The target was an HTH cro/C1-type domain-containing protein: MASLGYGYYPTHPGEVLKDELEARGISQRKFADSIGMGYSVLNEILNGRRSMTTTSALIFEAALNVPADALMRLQLKYDMQTARKNTTLADRLKKIAQTAAVL

The starting antibody Fv, with VH and VL each numbered sequentially, was: VH: EVQLVESGGGLVQPGGSLKLSCAASGFTLSDYHINWVRQAPGKGLEWVARIFSKRLFYDTYYADSVKDRFTISRDDSKNTAYLQMNNLKTEDTAVYYCARIGPYKGSSFDYWGQGTLVTVSS VL: QTVVTQEPSLTVSPGGTVTLTCGSSTGAINPLIRLNWVQQKPGQAPRGLIGSTNKRDSGTPARFSGSLLGGKAALTLSGVQPEDEAEYYCLLQLSYSDVFGGGTKLTVL

Here is the predicted structure of the unmutated complex.
């Protein structure tokens, strides 16, 4: 059964790094050791459970030659798309917009 | 079968323009980084430009020797990459290859086209 | 401004062993960098031989092996054949550019 793209899920920058490590045949644990990062911290970033910071992005660029700017744009896009799907936030934002319209 | 085919080379005068095409088949171009690499007669390989995959925003980078004169681009609906070359100089005379970077198993320039010759002369 | 340096030419007898090296102006090549070896026979388009320092591409003969040697990348040919006469390029894939070495012309006598 072919899967067609029925909308886009946000890409976490950790997915790019995970693919790079797989392509190079480097285990996450070995990579974490080589960059001085805790394995659990790296694993959380690679699996989208932890946000990538600018410092982390620069470390990954230095180690893997993946542009840090592109990684940070992915993190921003991921955060914005995730936030826009949050219905509690959406309700609050609607309320704020209604208040601003009568100012 | 993965294949890359360059076209659009030819003879052009200095200051002229030319647009090269790199038609891809057997794979989805938007998933891959694509490079243009050139080779002047009797010389080695020289990297010219790279366009990243869709996932990395199609970001583009250029060798200093061609920056501001060349523009790499792609049209995913045609599975084709392009190199627009403006203000051509005699030192741009070369065979131009497109090559893709494989996303796994060695991450090499795994497939190259046959090349297209660009000659810049008076 | 990374510069990649290779021996300009090397000569080897058929059946012999030769090692080509590839150094970076930015220092020792670490195993995490994507380093590739590319072969170009006279009058032909280039072809990939080895990616990620030591991983042979499909169709690359087993007599070709890649390694790191004293902070340089190395391509070793063992049991060299006449058809191995070619130019060999190393390539560093960096974040914002790809950098070819000057190439090594291998002559098989």

The structures and binding effects described here, however plausible, were computed rather than measured.

Swapped into the starting design, VL Ser95Asp severely impaired predicted binding. In CDR-L3, Ser95 had hydrogen-bonded to the backbone of target Asn65 and rested against target Asn65 and Pro67. The aspartate variant could not be placed reliably, so its contacts were unknown. A carboxylate cannot donate a hydrogen bond as a hydroxyl can and is costly to bury, which may have made it a poor match for this target loop. Serine was retained.

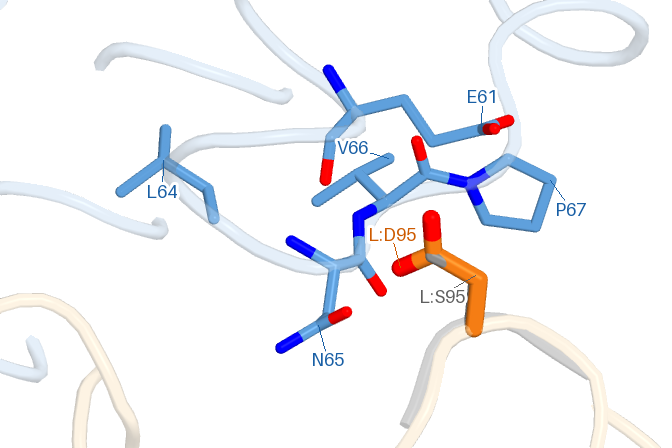
VL Ser95Asp is laid onto the earlier design's pose near target Glu61, Asn65 and Pro67, with the old side chain gray, the new one orange and target residues blue. Here and below, any dashes link polar atoms that lie close in one sampled model; only those that persist from model to model count as bonds in the text.

Following VH Phe52Trp+Arg55Asn, the target was predicted to be bound far more weakly than by the starting design. Both positions lay in CDR-H2, where Phe52 had leaned on target Pro67, and Arg55 had lain against target Thr11 and Val16 while forming a salt bridge with Asp19. No dependable arrangement emerged for the variant. Asparagine lacks the charge and reach of arginine, and tryptophan may have crowded the proline, but the two effects could not be separated. Neither substitution was kept.

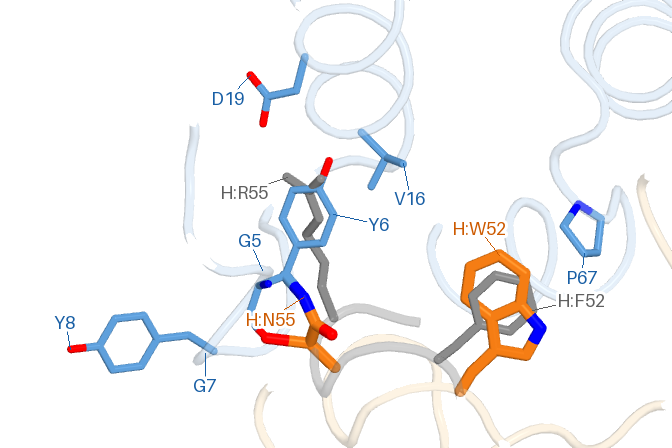
VH Phe52Trp+Arg55Asn is shown with target residues including Val16, Asp19 and Pro67.

The computed verdict on VH Arg55Lys was that binding worsened relative to the starting design. Lysine preserved the positive charge that had paired with target Asp19, yet the position of the binder became uncertain. Charge alone therefore seemed insufficient. The flat guanidinium group of arginine reaches farther and offers more hydrogen-bonding options than a lysine amine, and may have been better able to engage Asp19 while the side chain covered target Thr11 and Val16. Arginine stayed.

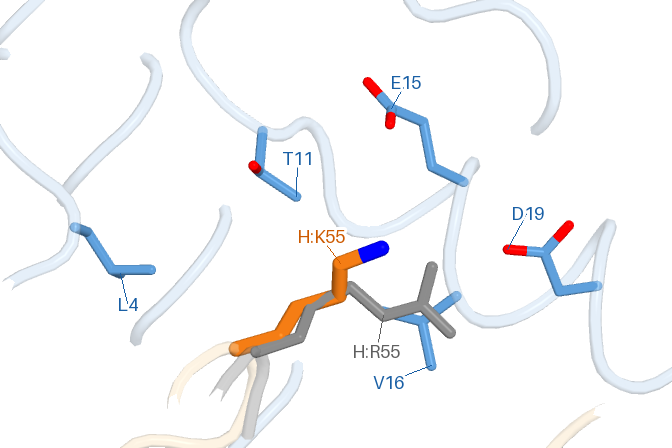
VH Arg55Lys is shown with target Thr11, Glu15, Val16 and Asp19.

Carrying VH Tyr104Arg, the Fv was expected to bind about as well as the starting design. Tyr104 in CDR-H3 had only grazed target Ala23, and arginine did the same. Elsewhere, VL Ser95 lost its packing against target Pro67. Exchanging an aromatic ring for a charged side chain probably mattered little because this position sat at the margin of the interface. The substitution was not carried forward.

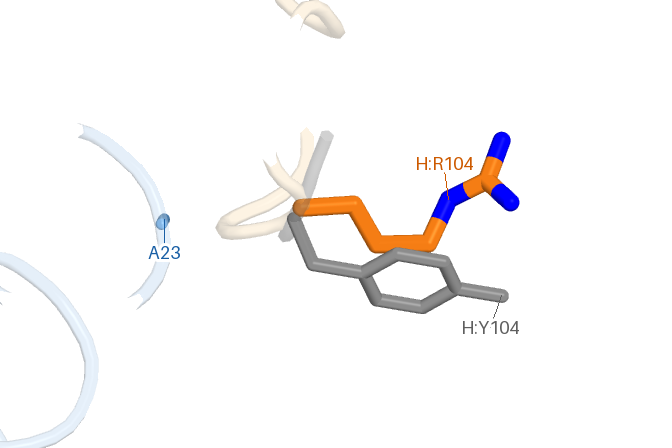
VH Tyr104Arg is shown beside target Ala23.

With VL Ser95Gly, predicted binding went down from that of the starting design. Glycine removed the hydroxyl that had bonded to the backbone of target Asn65, along with the small side chain that had met Asn65 and Pro67. The modelled complex was too uncertain to show what replaced these contacts. Their loss, perhaps with added flexibility in CDR-L3, could have accounted for the decline, which was milder than with aspartate. Serine was again retained.

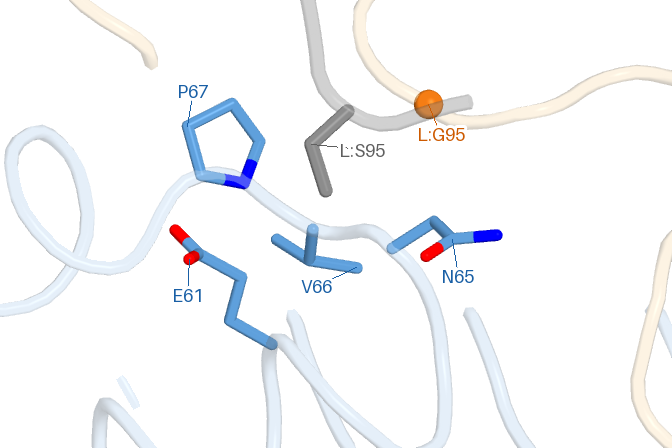
VL Ser95Gly is shown with target Glu61, Asn65, Val66 and Pro67.

In silico, the affinity of the VH Phe57Ala + VL Leu94Val variant declined sharply relative to the starting design. VH Phe57 in CDR-H2 had pressed against Arg73 and Leu74 on a target helix, whereas VL Leu94 in CDR-L3 had made only glancing contact with target Asn65. The variant had no well-defined binding mode. Removal of the aromatic ring seemed the likelier cause, given its more substantial contacts, but neither substitution was examined alone. Both were set aside.

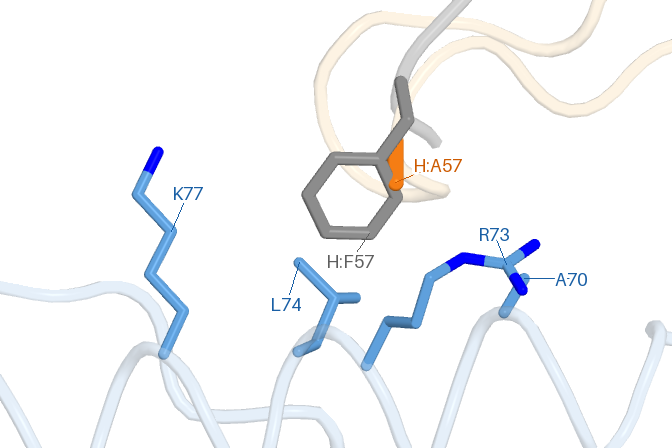
VH Phe57Ala is shown with target Ala70, Arg73, Leu74 and Lys77.

Introduced alone into the starting design, VH Phe57Arg greatly impaired modelled binding. The phenyl ring had offered a flat, nonpolar surface to target Arg73 and Leu74, and no trustworthy placement was obtained once it was replaced. Arginine would presumably have brought a positive charge close to Arg73 while covering Leu74 poorly. This suggested that the site needed hydrophobic character as well as bulk, and phenylalanine was kept.

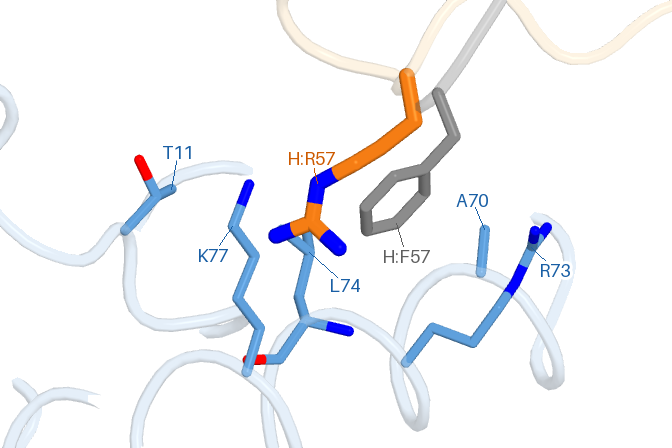
VH Phe57Arg is laid onto the earlier design's pose near target Ala70, Arg73, Leu74 and Lys77.

After VH Pro103Met, the target was predicted to be bound about as well as by the starting design. Neither proline nor methionine at this CDR-H3 position made a persistent contact with the target. The longer, more flexible side chain apparently found no surface to settle on, and releasing the backbone constraint of proline had no evident cost. The substitution was not adopted.

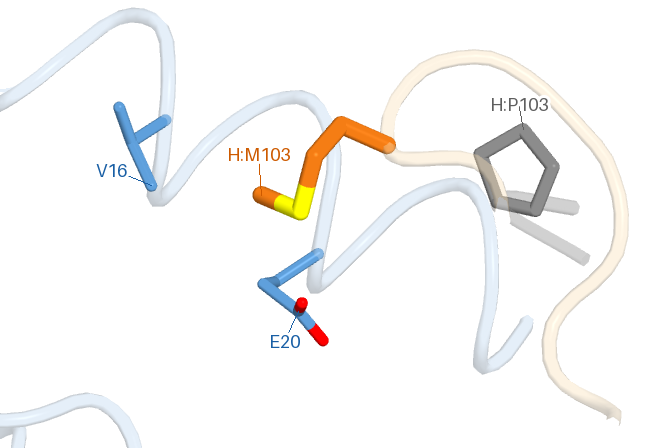
VH Pro103Met is shown with target Val16 and Glu20.

For VL Tyr96Ala, the computed verdict was much worse binding than with the starting design. Tyr96 in CDR-L3 had hydrogen-bonded to target Glu61 and lain against both Glu61 and Pro67. The alanine variant could not be positioned with any certainty. A methyl group can supply neither the hydroxyl nor the broad ring surface of tyrosine, and the loss of either or both plausibly explained the result. The starting design remained the best design so far.

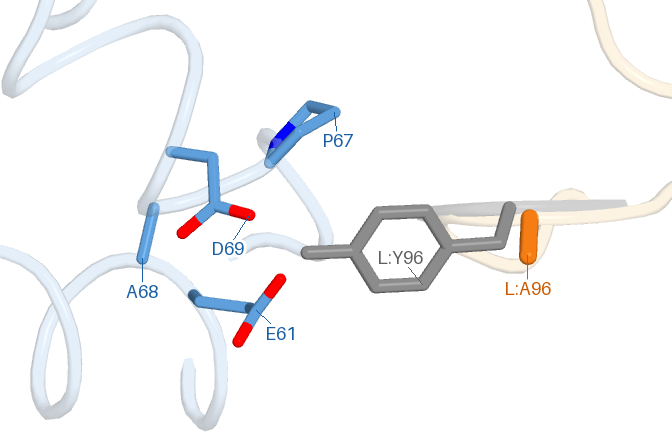
VL Tyr96Ala is shown with target Glu61, Pro67, Ala68 and Asp69.

Carrying VL Pro31Asp, the Fv was predicted to be a stronger binder than the starting design. Pro31 in CDR-L1 had made no lasting contact with the target, whereas aspartate formed a salt bridge with Lys30 on a target helix. The gain probably came from this new charge pair, which extended the interface beside VL Leu32 without giving up an existing contact at position 31. This variant became the best design so far.

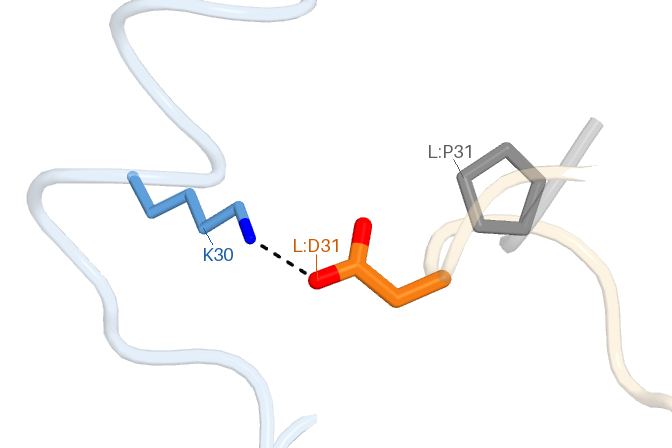
VL Pro31Asp is shown beside target Lys30.

In silico, the affinity of the variant adding VL Ile33His improved greatly over the best design so far. Ile33, also in CDR-L1, had merely brushed target Arg24. Histidine approached target Arg24, Ala63 and Asn65, although all of these contacts were light. Elsewhere, VL Ser95 gained a hydrogen bond to the backbone of target Val66. The direct contacts of histidine did not explain so large an effect, though it may have helped CDR-L3 settle against the target loop. His33 was carried forward with Asp31.

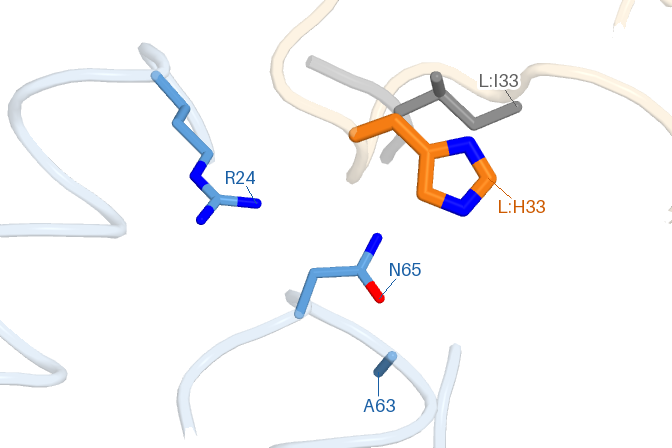
VL Ile33His is shown with target Arg24, Ala63 and Asn65.

Swapped into the best design so far, VH Arg55Ser strongly impaired predicted binding. The salt bridge with target Asp19 and the packing against target Thr11 and Val16 disappeared, and serine instead met target Tyr9. VL Ser95 also gained contact with target Glu61. These additions apparently did not compensate for the loss of a long, charged side chain. Together with the lysine variant, this suggested that both the charge and the shape of arginine mattered, and it was retained.

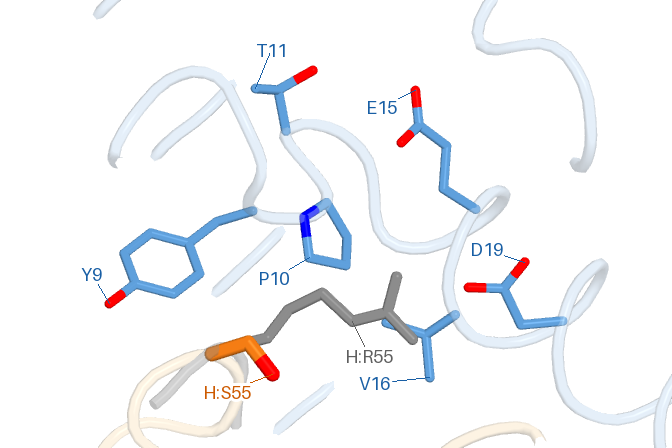
VH Arg55Ser is shown with target Tyr9, Thr11, Val16 and Asp19.

Following VH Phe57Lys+Pro103Glu, the target was expected to be bound far less well than by the best design so far. In that design, VH Phe57 had covered target Ala70, Arg73 and Leu74, and VH Pro103 had skimmed target Asp19 and Ala23. Lysine lay against target Thr11 instead, while glutamate made faint contact with target Asn65 and Pro67. In addition, VH Arg55 lost its contact with target Thr11, VL Ser52 its contact with target Arg24, and VL Ser95 its hydrogen bond to the backbone of target Asn65. Such widespread changes suggested a shift in the whole binding mode. The result agreed with that of Phe57Arg, but a contribution from the glutamate could not be excluded. Neither substitution was kept.

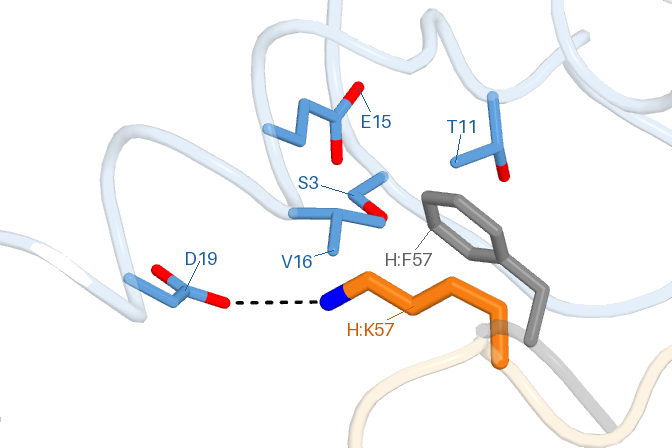
VH Phe57Lys is shown with the old binder laid onto the new pose, near target Thr11, Glu15, Val16 and Asp19.

The computed verdict on VH Leu56Met + VL Ser95Thr was improved binding over the best design so far. In CDR-H2, Leu56 had contacted only target Val16, whereas methionine also reached target Pro67 and Ala70. VL Ser95 had hydrogen-bonded to the backbone of target Asn65 and Val66. Threonine exchanged these bonds for a different hydrogen bond to Asn65, kept the packing against Asn65 and Pro67, and added contact with target Glu61, against which VL Tyr96 no longer packed. The flexible methionine may have filled a nonpolar patch more fully, and threonine, unlike aspartate or glycine, preserved a hydroxyl while adding a methyl group. Neither could be credited alone, and both were carried forward.

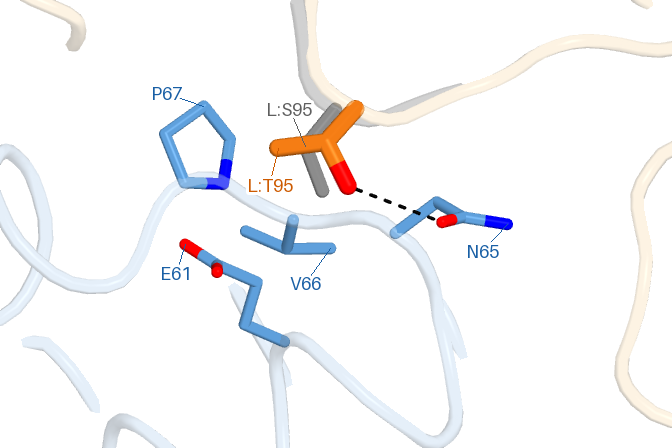
VL Ser95Thr is shown with target Glu61, Asn65, Val66 and Pro67.

With VL Leu32Phe, predicted binding stayed about level with that of the best design so far. Leu32 in CDR-L1 had hydrogen-bonded through its backbone to target Arg24 and nestled against target Ile26 and Phe31. Phenylalanine preserved these interactions and also reached target Ser34, while the backbone of VL Thr95 gained a hydrogen bond to target Asn65. The added contacts brought no clear benefit, perhaps because leucine already covered the useful nonpolar surface. Leucine was retained.

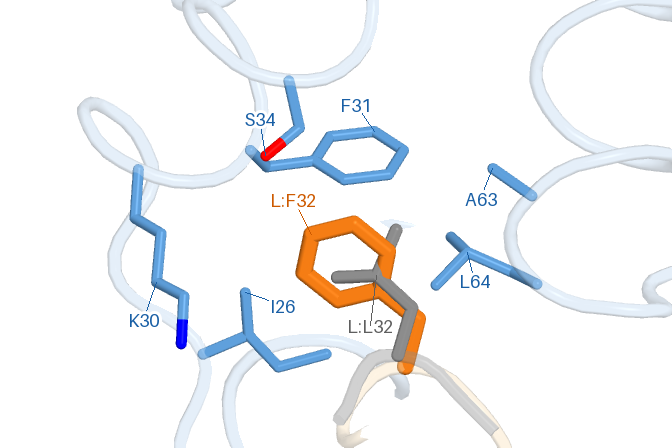
VL Leu32Phe is shown with target residues including Ile26, Phe31 and Ser34.

The best design overall carried VH Leu56Met and VL Pro31Asp+Ile33His+Ser95Thr, and was predicted to bind far better than the starting design, with a confidently modelled interface. Its sequence was: VH: EVQLVESGGGLVQPGGSLKLSCAASGFTLSDYHINWVRQAPGKGLEWVARIFSKRMFYDTYYADSVKDRFTISRDDSKNTAYLQMNNLKTEDTAVYYCARIGPYKGSSFDYWGQGTLVTVSS VL: QTVVTQEPSLTVSPGGTVTLTCGSSTGAINDLHRLNWVQQKPGQAPRGLIGSTNKRDSGTPARFSGSLLGGKAALTLSGVQPEDEAEYYCLLQLTYSDVFGGGTKLTVL

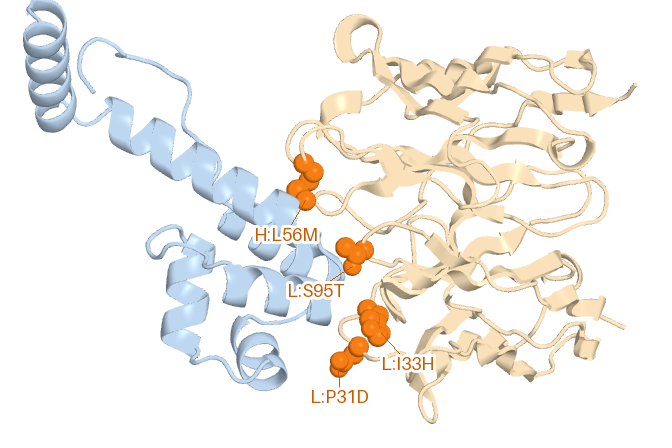
The whole final complex is shown with the target pale blue, the binder pale orange and the side chains that differ from the starting design as orange spheres.

Overall, the predictions favored a binder that held this target through CDR-H2, CDR-L1 and CDR-L3. In VH, they favored arginine at position 55, spanning target Thr11, Val16 and Asp19, and phenylalanine at 57, against target Ala70, Arg73 and Leu74. The best design also placed the nonpolar VH Phe52 and Met56 against target Pro67, although neither position was varied alone. In VL, the predictions favored aspartate at 31 opposite target Lys30, leucine or phenylalanine at 32 against target Ile26 and Phe31, and histidine at 33. They also favored a small hydroxyl-bearing side chain at VL 95 beside target Asn65, and tyrosine at VL 96 for target Glu61 and Pro67. Salt bridges from VH Asp59 to target Arg73 and from VL Arg34 to target Glu20 were present in both the starting and final designs but were not probed.

Single substitutions at VH 103 and 104 made little predicted difference. The changes to avoid, according to the predictions, were replacing VH Arg55, even with lysine, placing a positive charge at VH 57, putting aspartate or glycine at VL 95, and truncating VL Tyr96.